# Side-chain swaps in a minibinder against a Streptomyces acyl carrier protein

The target was an acyl carrier protein from Streptomyces.

Target sequence: MTASDLDHGNPAPRTAGSSPDEVRAWLIDCVAEHVRLPAEEIAPETPLAAYGLDSITAVSISIRIEDHFAITLDANAMWDHPTVAALAEMLSGRLLSAA

Starting binder: MKFKELLKKFERLLEKLEKEGEIEDYAFVKEMYDELLEYINDPDPSYKTEYRRFKKFLRENKDLILNNPEIRELFKAYKEFLKEIKKKQ

The predicted pose of the binder on its target:
Amino acid sequence: MTASDLDHGNPAPRTAGSSPDEVRAWLIDCVAEHVRLPAEEIAPETPLAAYGLDSITAVSISIRIEDHFAITLDANAMWDHPTVAALAEMLSGRLLSAA
Amino acid sequence: MKFKELLKKFERLLEKLEKEGEIEDYAFVKEMYDELLEYINDPDPSYKTEYRRFKKFLRENKDLILNNPEIRELFKAYKEFLKEIKKKQ
Repeated sequence: MTASDLDHGNPAPRTAGSSPDEVRAWLIDCVAEHVRLPAEEIAPETPLAAYGLDSITAVSISIRIEDHFAITLDANAMWDHPTVAALAEMLSGRLLSAA
Repeated sequence: MKFKELLKKFERLLEKLEKEGEIEDYAFVKEMYDELLEYINDPDPSYKTEYRRFKKFLRENKDLILNNPEIRELFKAYKEFLKEIKKKQ
């Protein structure tokens, strides 16, 4: 499968350009959308629970992460990585291993 | 939370939504209830399969679930049920 002359190549590799900074920025925007705050109010080191995020919202965020990065997260991922910084670190490591 | 208790929570919400004339919410909760009943027919249910079903509902109906307090509480109960399945392996 090679690129045809137009848009008919392989599925776009959304994970290929995901630098650690891009992953963090995306996560900030995703969290901000879910808790309905401006992105500037999302601090990478603040526990997500401090923004009023409950368990169902956390699963919703994890689904967005899975869909955006084309990965699978277990049910404890948001518990094990409770900040944007921790999530970004975990995701960056997984995306490098998949490359 | 046991599966029987989860079913009762769905049934109580369905009854309330029907009496209130909340047609769209009723249809959504009814569809979930009917799919959840397939758990009864699974001879060897797995946490992964049931969690995938839970995520499917949340993915497809995010705004309804997150913005409706009664449906949100129903989903919290659903998540507690999934914990019980995980404990049993």

All structures here were modelled, and every statement about binding is a prediction drawn from those models, not a measurement.

## Y51W/K55W/K79L

The Y51W/K55W/K79L mutant was predicted to bind far more weakly than the starting design, and yielded no reliable pose. Binder Tyr51 had rested on target Ala75, Lys55 on target Ile63 while pairing with Glu66, and Lys79 on target Ser55 and Val59. Tryptophan cannot form that salt bridge and may have crowded the interface.

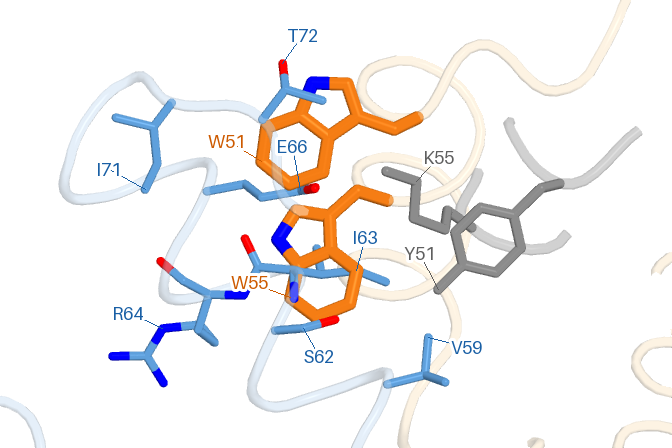
K55W and Y51W overlaid on the earlier pose near target Val59, Ile63 and Glu66, with old side chains gray, new ones orange and target residues blue. The close-ups each come from a single predicted structure, whose polar contacts are dashed; the text follows the consensus of the predictions, so the two can differ.

## Y47F/L58T

Y47F/L58T also scored far below the starting design, with no dependable placement. Binder Tyr47 had only grazed target Ala75, whereas Leu58 had nestled among target Ile56, Val59, Ser60 and Ile63. A shorter, polar threonine would fill that largely hydrophobic patch poorly, making L58T the likelier cause.

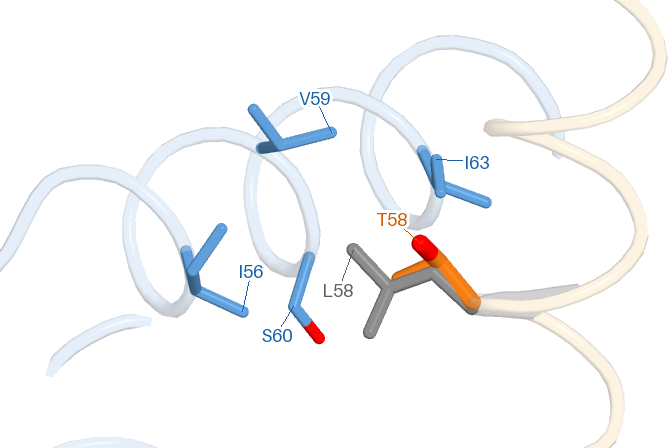
L58T overlaid on the earlier pose, with target Ile56, Val59, Ser60 and Ile63.

## K4E/L66F

Predicted binding was weaker for K4E/L66F. Binder position 4 made no lasting target contact before or after. Binder Leu66 had touched target Ile56, and phenylalanine extended this to Thr57 and Ser60, while binder Lys62 gained a hydrogen bond to target His34. These added contacts did not explain the decline.

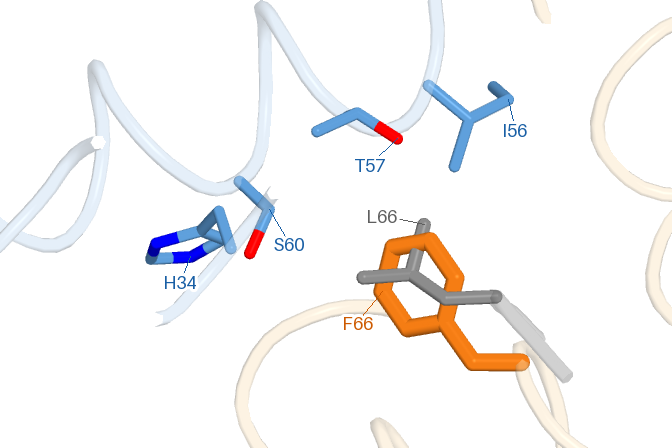
L66F with target His34, Ile56, Thr57 and Ser60.

## L66F/F75W

L66F/F75W was predicted to destabilize the complex severely, leaving its geometry uncertain. Binder Leu66 and Phe75 had both leaned on target Ile56. Since the previous mutant had retained a pose with Phe66, the tryptophan, or the enlargement of both residues around the same isoleucine, may have exceeded the available space.

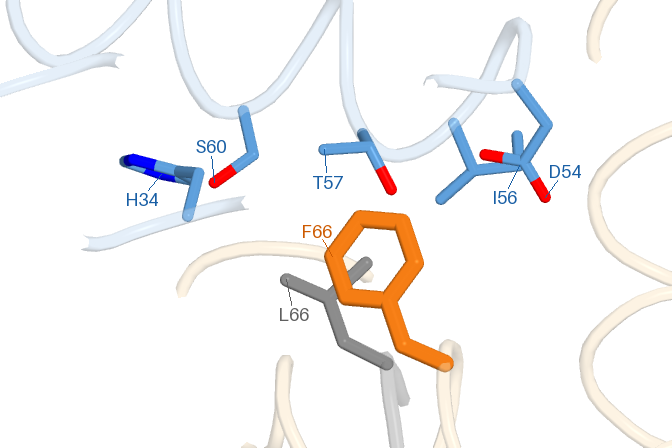
L66F overlaid on the earlier pose near target Ile56, Thr57 and Ser60.

## K62L/N67A/K79E

The K62L/N67A/K79E mutant scored below the starting design. Binder Leu62 lay against target Ser60, removing the like-charge pairing of Lys62 with target Arg64. However, binder Ala67 could not keep the hydrogen bond to target Arg36, and Glu79 exchanged packing on target Ser55 and Val59 for a hydrogen bond to Ser55. Binder Leu58 and Leu66 also left target Ile56, and Leu58 left Ser60. These losses probably outweighed the relief of repulsion.

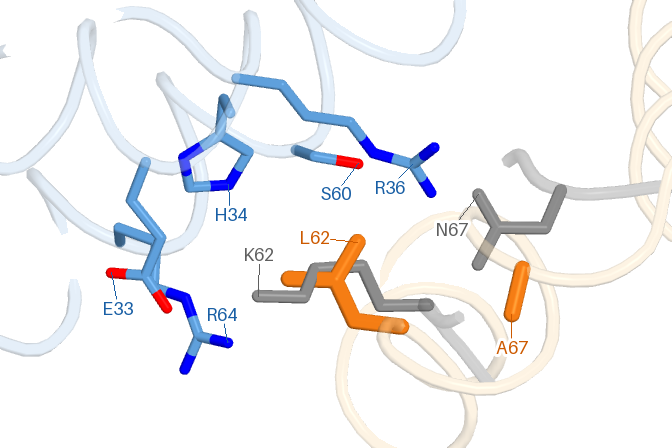
K62L and N67A near target His34, Arg36, Ser60 and Arg64.

## N67R/K86N

With N67R/K86N, predicted binding was much weaker, and no convincing complex emerged. Binder Asn67 had hydrogen-bonded to target Arg36, so an arginine there would plausibly have set two positive charges together. Binder Lys86 had only brushed target Asn76, although its swap could not be excluded as a contributor.

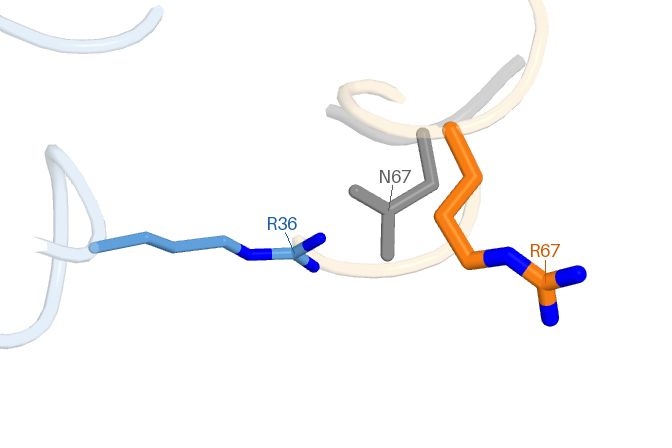
N67R overlaid on the earlier pose beside target Arg36.

## K76I/K79H

K76I/K79H was predicted to bind more tightly and replaced the starting sequence as the best design so far. Binder Ile76 gave up the lysine's salt bridge to target Asp54 but stayed against Ile56, a natural partner for a branched hydrocarbon. Binder His79 hydrogen-bonded to target Ser55 in place of the lysine's packing on Ser55 and Val59, while binder Leu58 lost touch with target Ile56. Glu79 had also bonded to that serine in a lower-scoring mutant, so the bond alone did not guarantee a gain.

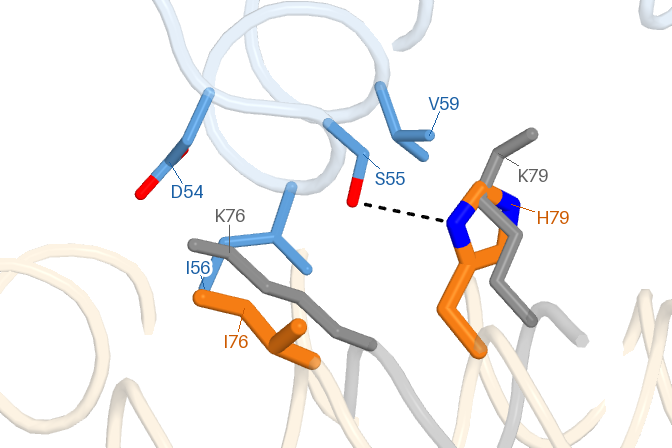
K76I and K79H with target Asp54, Ser55, Ile56 and Val59.

## F54A/K55L/R72E

Added to that design, F54A/K55L/R72E was predicted to bind far worse and had no trustworthy pose. Binder Phe54 had covered target Val59, and Lys55 had paired with target Glu66; alanine offers little surface and leucine no charge. Binder Arg72 had formed a salt bridge with target Asp54, hydrogen-bonded to Thr57 and touched Ile56. Glutamate there would probably repel the aspartate.

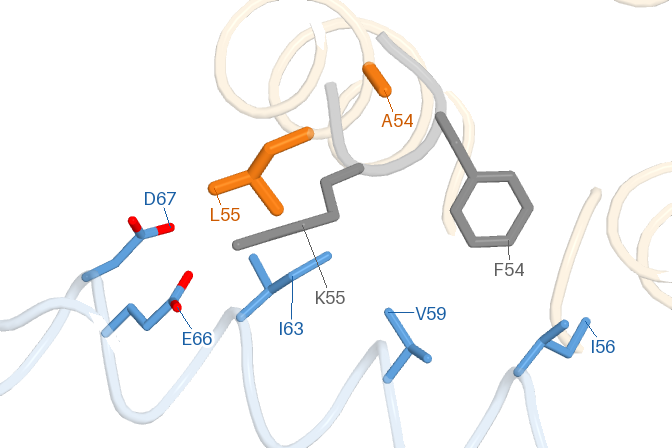
K55L and F54A overlaid on the earlier pose near target Ile56, Val59, Ile63 and Glu66.

## K55Y/R59Y/K86V

The K55Y/R59Y/K86V mutant scored far below the best design so far and could not be placed with confidence. Binder Lys55 and Arg59 had laid their aliphatic stems on target Ile63 and their charged tips against Glu66 and Asp67, respectively. Tyrosines could supply packing but neither salt bridge, which probably mattered more than binder Lys86's marginal contact with target Ala75.

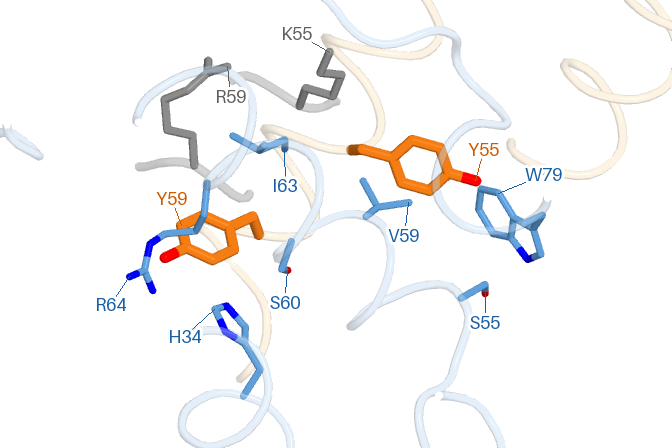
K55Y and R59Y with target residues including Val59, Ser60, Ile63 and Arg64.

## M32A/R72H

M32A/R72H was predicted to stabilize the complex and was carried forward. Binder position 32 had no persistent target contact in either form. Binder His72 replaced the arginine's salt bridge to target Asp54 and hydrogen bond to Thr57 with a hydrogen bond to Asp54, and packed against both Asp54 and Ile56. Binder His79 also reached target Ile56, while Phe75 slipped off it. The compact imidazole may have suited this mixed polar and hydrophobic spot, though an indirect effect of M32A remained possible.

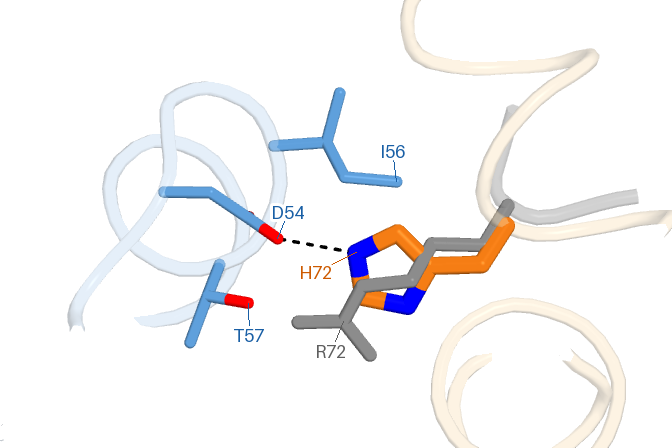
R72H with target Asp54, Ile56 and Thr57.

## K55L/R59Y/H79N

Predicted binding became much weaker with K55L/R59Y/H79N, for which no pose was reliable. The binder again lost the charges that had paired with target Glu66 and Asp67, along with the His79 ring that had bonded to target Ser55 and touched Ile56. Every mutant lacking binder Lys55 had fared similarly, suggesting that its charge mattered, although it was never swapped alone.

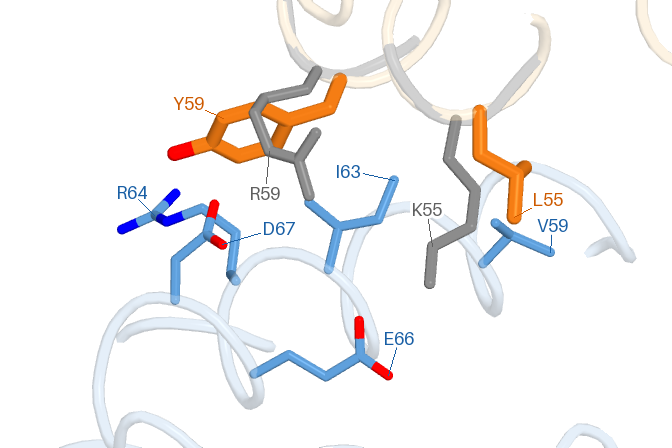
R59Y and K55L overlaid on the earlier pose near target Ile63, Glu66 and Asp67.

## Y47F/F54L/K62E

Y47F/F54L/K62E scored above the best design so far and took its place. Binder Lys62 had paired with target Glu33 and touched His34, but sat near the positive Arg64. Glutamate instead formed a salt bridge with Arg64 and hydrogen bonds to His34 and Ser60, an appealing though unisolated explanation for the gain.

Hydrophobic packing also shifted. Binder Phe47 reached target Ala75, which Tyr47 had not steadily touched, and Leu54 settled on target Ile56, where Phe54 had only skimmed Ile56 and Val59. Binder Tyr51 gained target Val59 and Ala75, and Leu58 regained target Ile56 as Leu66 left it. Phe47's acceptability here strengthened the suspicion against L58T.

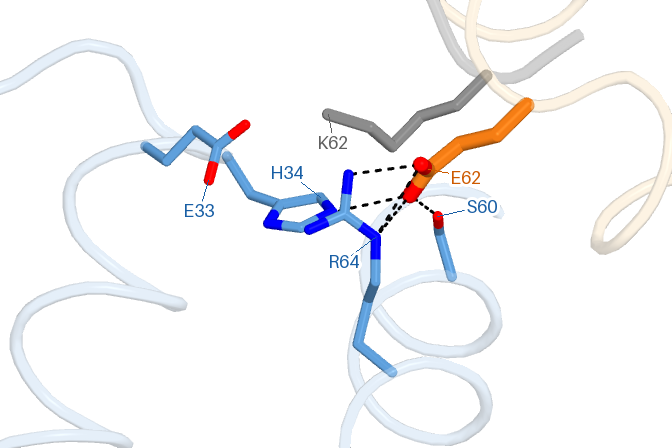
K62E with target Glu33, His34, Ser60 and Arg64.

## E24K/R59K/L66F

The E24K/R59K/L66F mutant was predicted to bind worse. Binder position 24 stayed clear of the target. Binder Lys59 kept target Ile63 and Asp67 but lacked the arginine's additional salt bridge to Glu66. Binder Phe66 spread from target Ser60 onto Ile56 and Thr57, while the binder lost Asn67's bond to target Arg36, His72's packing on Asp54 and His79's on Ile56. The larger ring may have displaced its neighbours.

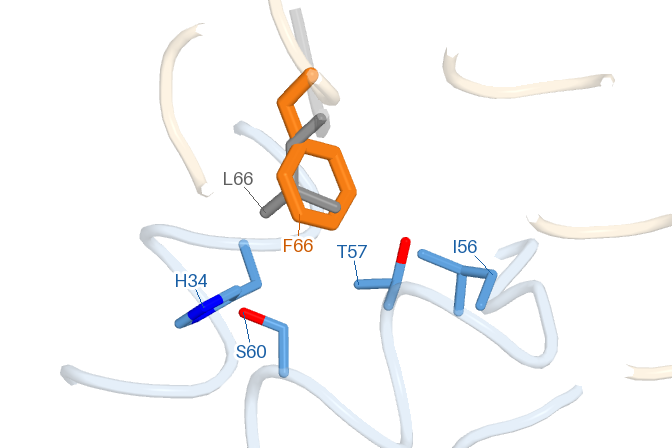
L66F alongside target His34, Ile56, Thr57 and Ser60.

## L58M/E62R/F75H

L58M/E62R/F75H was predicted to destabilize the complex greatly, and its binding mode was unresolved. Arginine at binder position 62 would have restored a positive charge beside target Arg64, where glutamate had paired with it and bonded to His34 and Ser60. Flexible methionine may also have fitted the target's Ile56, Val59 and Ile63 less snugly than binder Leu58, and histidine offered Ile56 a more polar partner than binder Phe75.

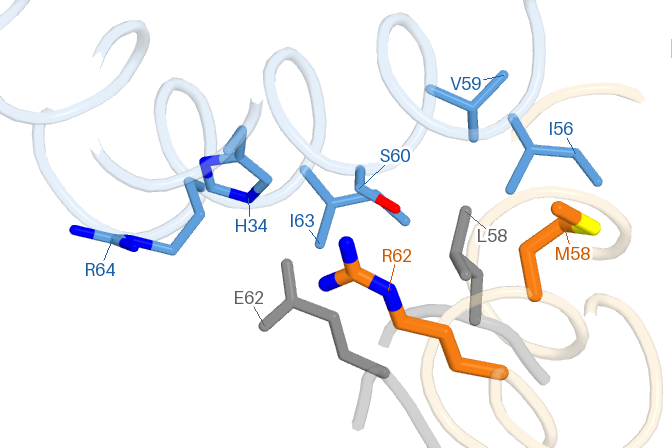
L58M and E62R near target His34, Ile56, Val59, Ile63 and Arg64.

## T49G/R52K

T49G/R52K left predicted binding essentially unchanged and was not retained. Neither binder position engaged the target steadily before or after the swaps. Binder Leu66 recovered its contact with target Ile56, without evident benefit.

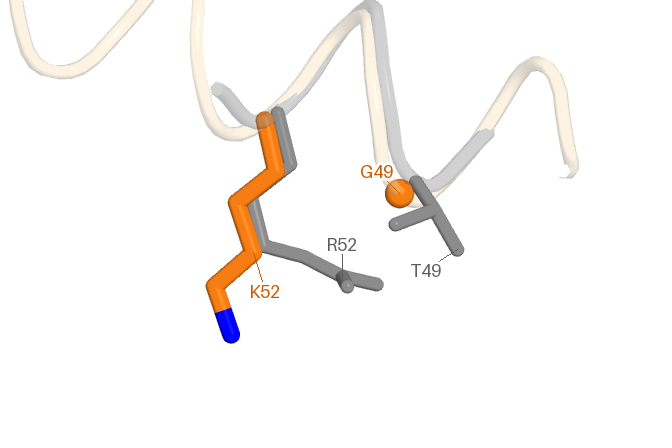
T49G and R52K, with no target residue close enough to be drawn.

## L66S/H72N

L66S/H72N was predicted to bind far more weakly than the best design so far. Binder Ser66 abandoned the leucine's packing on target Ser60 and only grazed Arg36. Binder Asn72 preserved the hydrogen bond to target Asp54 but not the histidine's packing on Asp54 and Ile56. Binder Leu58 lost its contact with target Ser60, as did the Glu62 hydrogen bond, and binder His79 stopped packing on target Ser55. Small polar residues apparently could not replace the lost surface.

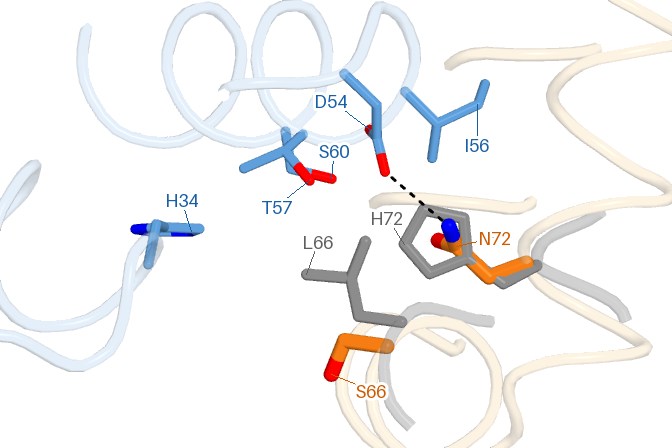
H72N and L66S with target His34, Asp54, Ile56, Thr57 and Ser60.

## The resulting design

The best design overall combined K76I/K79H, M32A/R72H and Y47F/F54L/K62E. It was predicted to bind far better than the start, with a confidently modelled interface.

Final binder: MKFKELLKKFERLLEKLEKEGEIEDYAFVKEAYDELLEYINDPDPSFKTEYRRLKKFLRENEDLILNNPEIHELFIAYHEFLKEIKKKQ

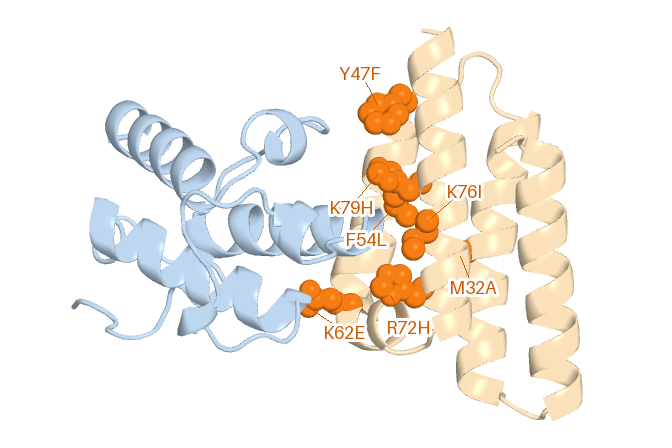
The whole final complex, with the target pale blue, the binder pale orange and side chains that differ from the start as orange spheres.

## What the predictions favored

Because swaps were made in groups, preferences at individual positions remained inferences. The predictions favored hydrophobic coverage of target Ile56, Val59 and Ile63, centred on binder Leu58 and supported by Tyr51, Leu54, Phe75 and Ile76. Binder Phe47 covered target Ala75, and leucine at binder position 66 suited target Ser60 better than a larger or a small polar residue.

Around this core, they favored complementary charges: binder Lys55 and Arg59 facing target Glu66 and Asp67, and binder Glu62 facing target Arg64. Histidines at binder positions 72 and 79 combined packing on target Ile56 with hydrogen bonds to Asp54 and Ser55, respectively. Binder Asn67 supplied a neutral hydrogen-bond partner for target Arg36, and binder Lys86 bonded to target Asn76 at the edge.

The predictions argued against removing the binder's positive charges at positions 55 and 59, placing like charges opposite target Arg36, Arg64 or Asp54, introducing tryptophans into the interface, and trading side chains that packed on the target for small polar ones.